User: What is the target, and where does the minibinder sit?

The target sequence: MKIGDAFQGINKVFLDTSPVIYYVEATPGYAIVAQEVFKLLSQGSFEAVVSPVTLAECLVIPIRLGQAKSQQNFIDMLTNTDGISFVPITPAVSQEAALMRVRYGLKLPDALQVATALVAGCDAFLTNDAALQRVTELRIIVLGALEI

The starting binder: MREAVRRELRRLAAEAREDVDGPQQELALRIVDRALRILAEMPDSGEKADSLIESLISLTFIIYMAIREYDGGNGDFSDAERYVAEIEAKAAQ

The two are predicted to dock like this:
Amino acid sequence: MKIGDAFQGINKVFLDTSPVIYYVEATPGYAIVAQEVFKLLSQGSFEAVVSPVTLAECLVIPIRLGQAKSQQNFIDMLTNTDGISFVPITPAVSQEAALMRVRYGLKLPDALQVATALVAGCDAFLTNDAALQRVTELRIIVLGALEI
Amino acid sequence: MREAVRRELRRLAAEAREDVDGPQQELALRIVDRALRILAEMPDSGEKADSLIESLISLTFIIYMAIREYDGGNGDFSDAERYVAEIEAKAAQ
């Protein structure tokens, strides 16, 4: 699916962990598509939402490798970028996560990501985990299925 | 950074043993073994060594995400396998 078609009419997008990592780290195989998606964000084509789970997962490798600059890059991006909202895990998010976990058999981190997207009113959920497409309450956009 | 990358690769292997199963676990462990061999056989310093370290760091992110996204056989390690092969080719040049 072309990126323009996938994001047509989308105003608010939840960013799962892998798209953020692939953009920040310019991961081989994903860097070009990730750059184009985040270009739409920088141009104001949509707003983005991330959660504490997004940040915590992004920081694991940088912490393990002792990469202070990489850690700061992720923190700055997710908490201090125009157009990206850092949405906390509230009691409402927690309740929604429990429902998603029961309904779809999601692991808790995935359930919290989906729940944050639903409570924040996201139109789409950007991920590279194709298994999340079973969540019918959201338009799931799989990064690896996008093309320029 | 060489020692930190080696330690992280070993940690990822341990996580794959715990969280991944079947043929995908075997594949993940082979990918880590291939990466550890590159690290052991690469030059001690220089531009080539720096480039290989950067590539191996990127590989650790790819392996980490593949393990994290693994769900009873629904994840795969094909991207990590393709990338470690690319790093091997770079190392052989």

Advisor: The target is the bacterial ribonuclease VapC. Its largely helical site has a hydrophobic patch, including Ile21, Ile61, Pro62, Leu65 and Phe74, alongside charged residues such as Glu57, Arg64, Asp110 and Asp129. The binder lays helix 3 across this surface, while helix 1 meets target Arg64 and Leu65. Every structure and outcome here is computed, and none is measured.

User: What does the substitution F61Y do?

Advisor: It is predicted to bind better and becomes the reference, the design that subsequent rounds build on and are compared with. In helix 3, either ring lies against target Ile21, Glu25, Ile61, Pro62 and Phe74. The hydroxyl may suit the patch's polar rim, though the unchanged contacts leave that open.

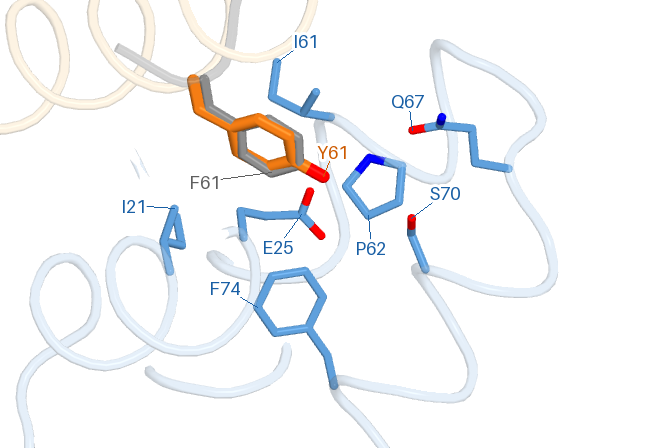
F61Y, with the old side chain gray and the new orange, among blue target residues including Ile21, Glu25 and Phe74. Throughout, dashed lines are the polar contacts of just the one model drawn; the description keeps to bonds found in a majority of the models.

User: And M65Y+D71E?

Advisor: Predicted binding is greatly reduced. Binder Tyr65 hydrogen-bonds to the backbone of target Glu57 but gives up methionine's packing against Ser18 and Tyr22. Binder loop residue 71 loses its salt bridge to target Arg134. Either substitution could be responsible.

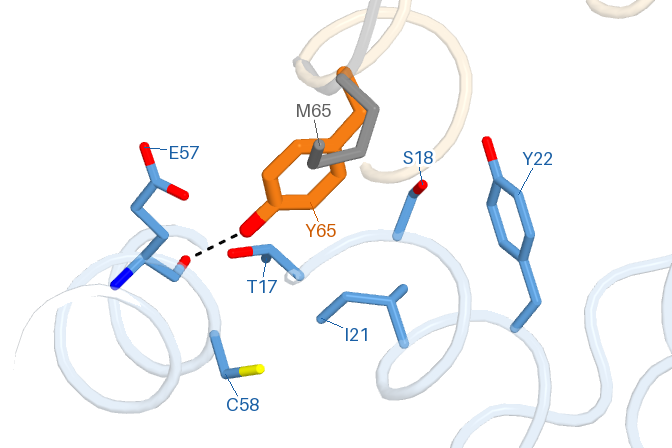
M65Y beside target Ser18, Ile21, Tyr22 and Glu57.

User: What about R11E?

Advisor: Predicted binding is essentially unchanged, so the reference stays. Glutamate removes a positive charge from helix 1 near target Arg64, but only rests against that residue, forming no salt bridge.

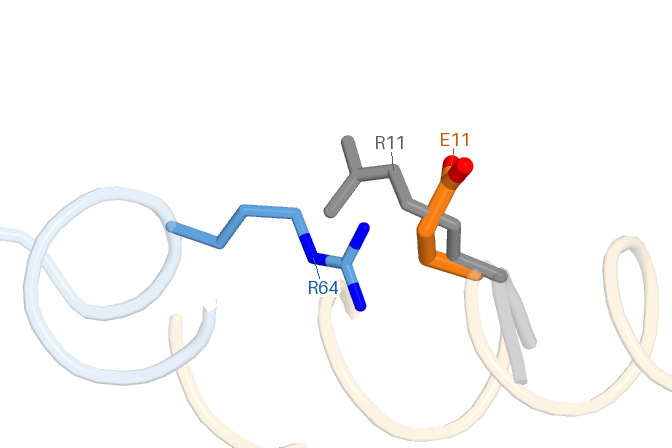
R11E beside target Arg64.

User: How does E8M+D71L fare?

Advisor: It is predicted to bind far worse. Binder Met8 keeps glutamate's packing on target Ile61, Arg64 and Leu65, but the two substitutions remove salt bridges to Arg64 and Arg134, respectively. Hydrophobic contact apparently does not make up for them.

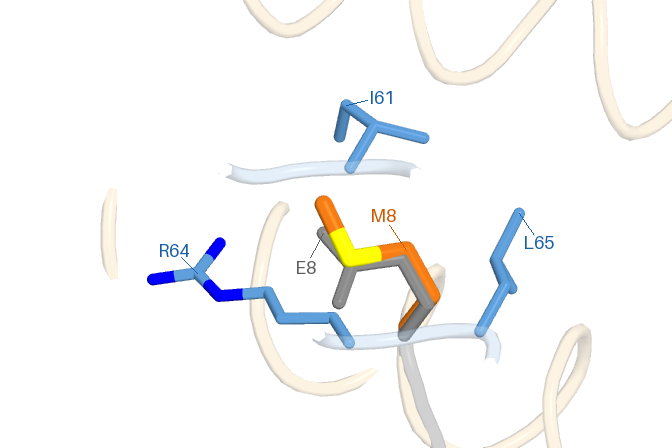
E8M with target Ile61, Arg64 and Leu65.

User: What happens with Y64H+M65Q?

Advisor: Predicted binding is sharply reduced. Binder His64 loses tyrosine's hydrogen bond to the target's Glu57 backbone and its contact with Val60. Binder Gln65 hydrogen-bonds to target Ser18 but leaves Thr17 and Tyr22. Together, these more polar side chains probably fill the interface less well.

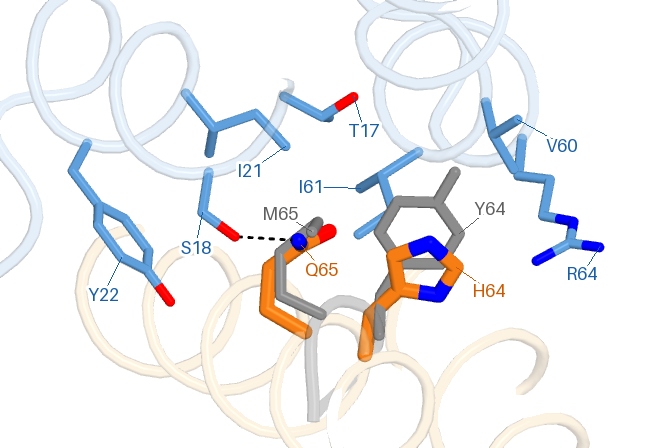
Y64H+M65Q facing target Ser18, Ile21, Val60 and Ile61.

User: And E8N+D71W+Y83F?

Advisor: This variant is predicted to bind worse. Binder Asn8 trades the salt bridge with target Arg64 for a hydrogen bond, and Trp71 leans on target Lys107 instead of pairing with Arg134. In helix 4, Phe83 still touches target Pro28, so the lost charge pairs seem the likelier cause.

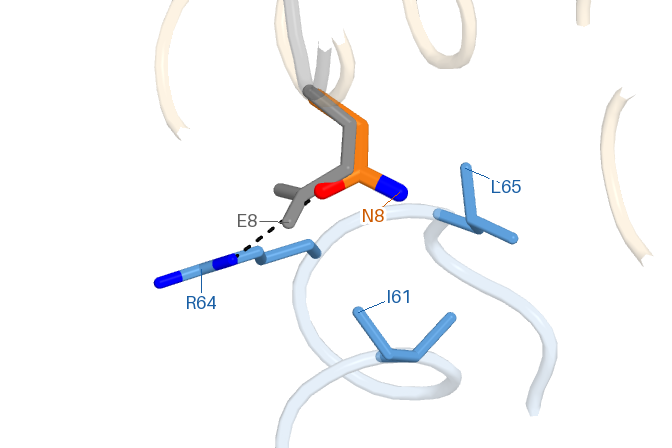
E8N with target Ile61, Arg64 and Leu65.

User: What does E69K do?

Advisor: It reduces predicted binding. Binder Lys69 gains salt bridges to target Asp110 and Asp129 but drops glutamate's hydrogen bond to Ser18, while binder Tyr64 loses its bond to the target backbone. The new pairs may come at the expense of the neighbouring fit.

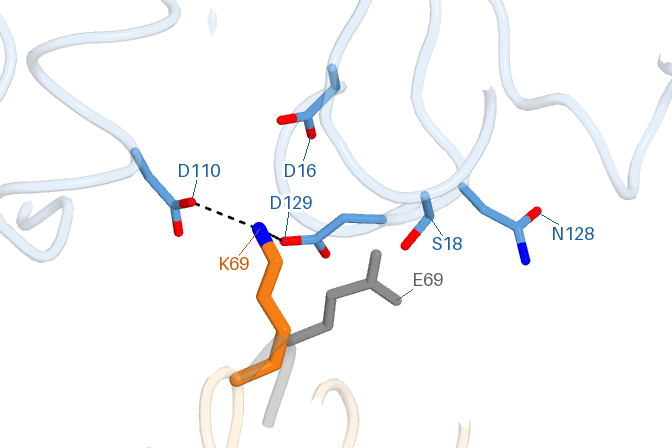
E69K among target Ser18, Asp110 and Asp129.

User: How about E15K+D71E?

Advisor: The pair is predicted to bind much worse. In helix 1, Lys15 has no stable contact where glutamate paired with target Arg64. Binder Glu71 makes a backbone hydrogen bond with target Lys107 but loses the Arg134 bridge, despite keeping its charge. The two effects cannot be separated here.

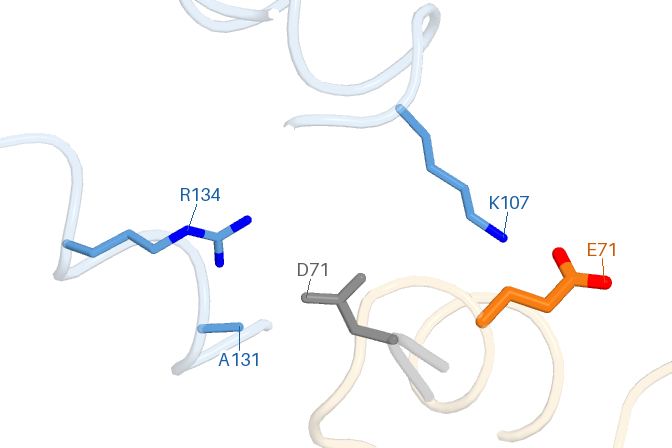
D71E near target Lys107, Ala131 and Arg134.

User: And E8A+R11E+M65L?

Advisor: Predicted binding is improved, and all three enter the reference. Binder Ala8 gives up the salt bridge to target Arg64, and binder Glu11 now forms one. Binder Leu65 keeps methionine's contacts with target Ser18, Ile21 and Tyr22, though not Thr17. Elsewhere, binder Tyr61 gains a hydrogen bond to target Glu25, and binder Arg68 a salt bridge to target Asp16. R11E alone made little difference, so the gain presumably needs at least one of its companions.

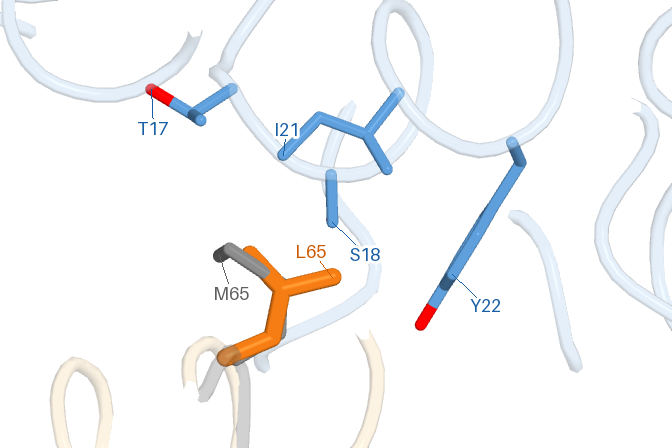
M65L against target Thr17, Ser18, Ile21 and Tyr22.

User: What comes of R7M+L65F?

Advisor: Predicted binding is greatly reduced. Binder Arg7 only grazed target Arg64, and Met7 makes no lasting contact. Binder Phe65 reaches target Thr17 but loses Tyr22, and the binder's Tyr61 and Tyr64 both lose hydrogen bonds. As with tyrosine earlier, a ring at position 65 may be too bulky, though neither is tested alone.

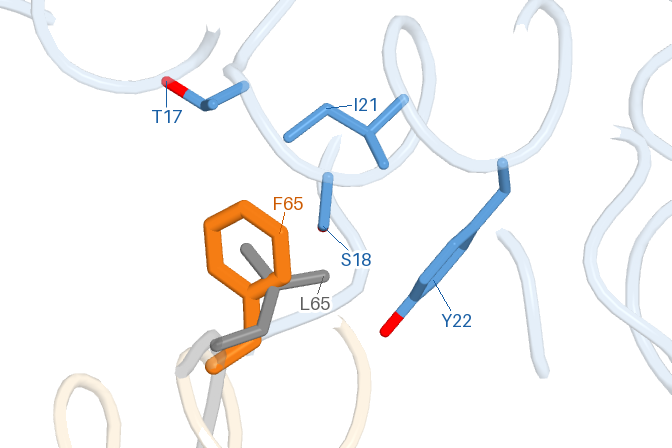
L65F against target Thr17, Ser18, Ile21 and Tyr22.

User: And E15R+Y61R+Y64R?

Advisor: It is predicted to bind far worse, and the binder cannot be reliably placed, so its new contacts are unknown. Plausibly, Arg15 repels target Arg64, while replacing both tyrosines strips aromatic packing from around target Ile61.

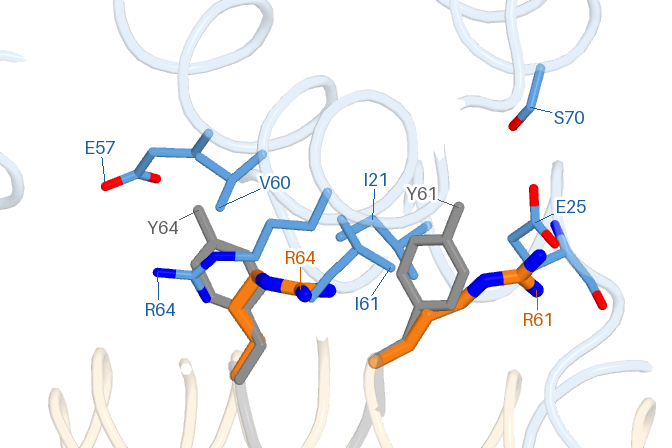
Y61R+Y64R laid onto the reference's pose, near target Ile21, Glu57 and Ile61.

User: What about E11H+T60A?

Advisor: Predicted binding is about the same, and neither is kept. Binder His11 touches target Arg64 without the salt bridge, and Ala60 keeps little of threonine's contact with target Ile61. Both interactions appear dispensable here.

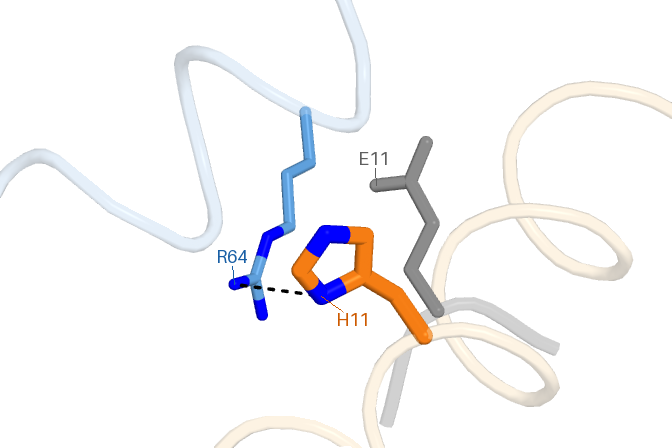
E11H beside target Arg64.

User: How does I57D fare?

Advisor: It is predicted to bind worse. In helix 3, Ile57 covered target Leu65; aspartate instead hydrogen-bonds to target Gln67 and sits near Glu25. Lost hydrophobic contact and repulsion between the acids probably outweigh the new bond.

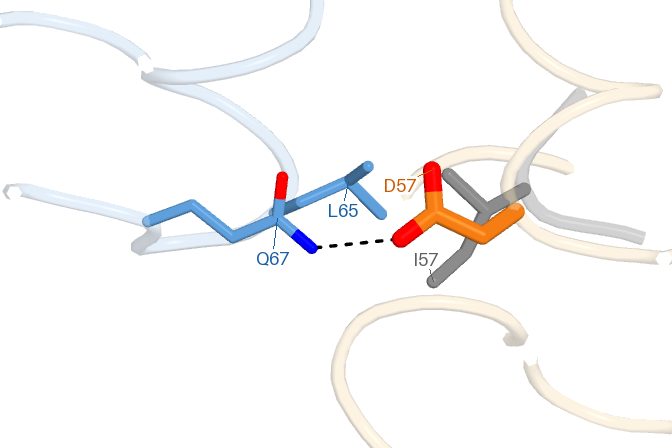
I57D near target Leu65 and Gln67.

User: And E15D+E69Q?

Advisor: Predicted binding is improved, making this the reference. Binder Asp15 retains the salt bridge to target Arg64, and binder Gln69 still meets target Asp129. A neutral amide may ease repulsion from that acid, but the contacts are unchanged and neither substitution is isolated.

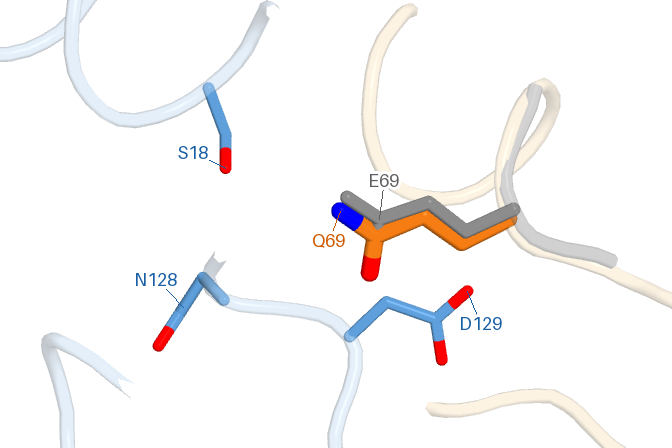
E69Q near target Ser18, Asn128 and Asp129.

User: What does D15L do?

Advisor: Predicted binding is steeply reduced. Leucine cannot pair with target Arg64 and finds no stable partner, and binder Tyr64 loses its hydrogen bond to the target backbone. This single substitution argues for an acid at position 15, consistent with the lysine and arginine rounds.

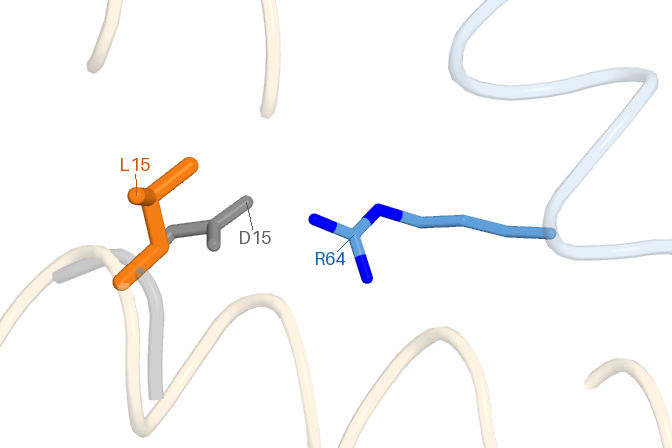
D15L beside target Arg64.

User: How about Q69Y?

Advisor: It leaves predicted binding roughly unchanged, so glutamine stays. Tyrosine keeps contact with target Asp129 and hydrogen-bonds to Asp16, but binder Arg68 loses its salt bridge to that same Asp16, perhaps an even trade.

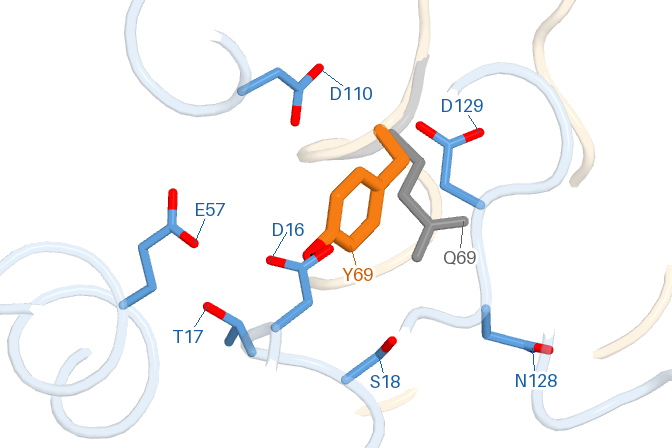
Q69Y among target Asp16, Ser18 and Asp129.

User: And D21E?

Advisor: Predicted binding is effectively unchanged, and the reference stands. Neither acid at this binder loop position makes a lasting target contact.

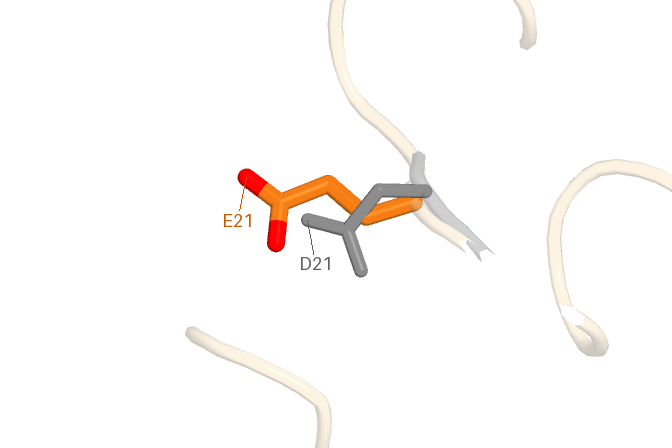
D21E, with no target residue close enough to draw.

User: Which design comes out best, and what does this target want?

Advisor: The best carries E8A+R11E+E15D+F61Y+M65L+E69Q and is predicted to bind far better than the start, with a confidently modelled interface.

Its sequence: MREAVRRALRELAADAREDVDGPQQELALRIVDRALRILAEMPDSGEKADSLIESLISLTYIIYLAIRQYDGGNGDFSDAERYVAEIEAKAAQ

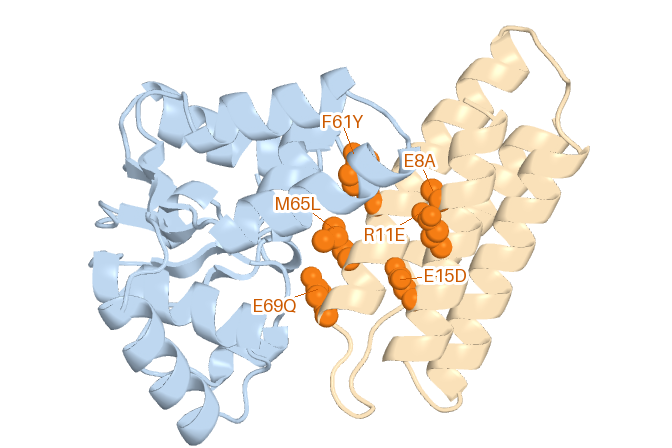
The final complex, with the target pale blue, the binder pale orange and the substituted side chains as orange spheres.

The predictions favor a helix 3 with Tyr61 on the hydrophobic patch, Tyr64 bonded to the target's Glu57 backbone, and an aliphatic residue such as leucine at 65. Binder Ile57 covers target Leu65, while binder Arg68 pairs with target Asp16, Glu57 and Asp110, next to a preferably neutral residue 69. Helix 1 is best served by an acid at 15 facing target Arg64. Keeping binder Asp71 also looks prudent, although it is only ever changed alongside other residues.

The predictions disfavor losing the acid at binder position 15, aspartate at 57 and lysine at 69. With less certainty, since the substitutions come in groups, they also disfavor aromatic rings or glutamine at 65, histidine at 64, and arginines in place of the two central tyrosines.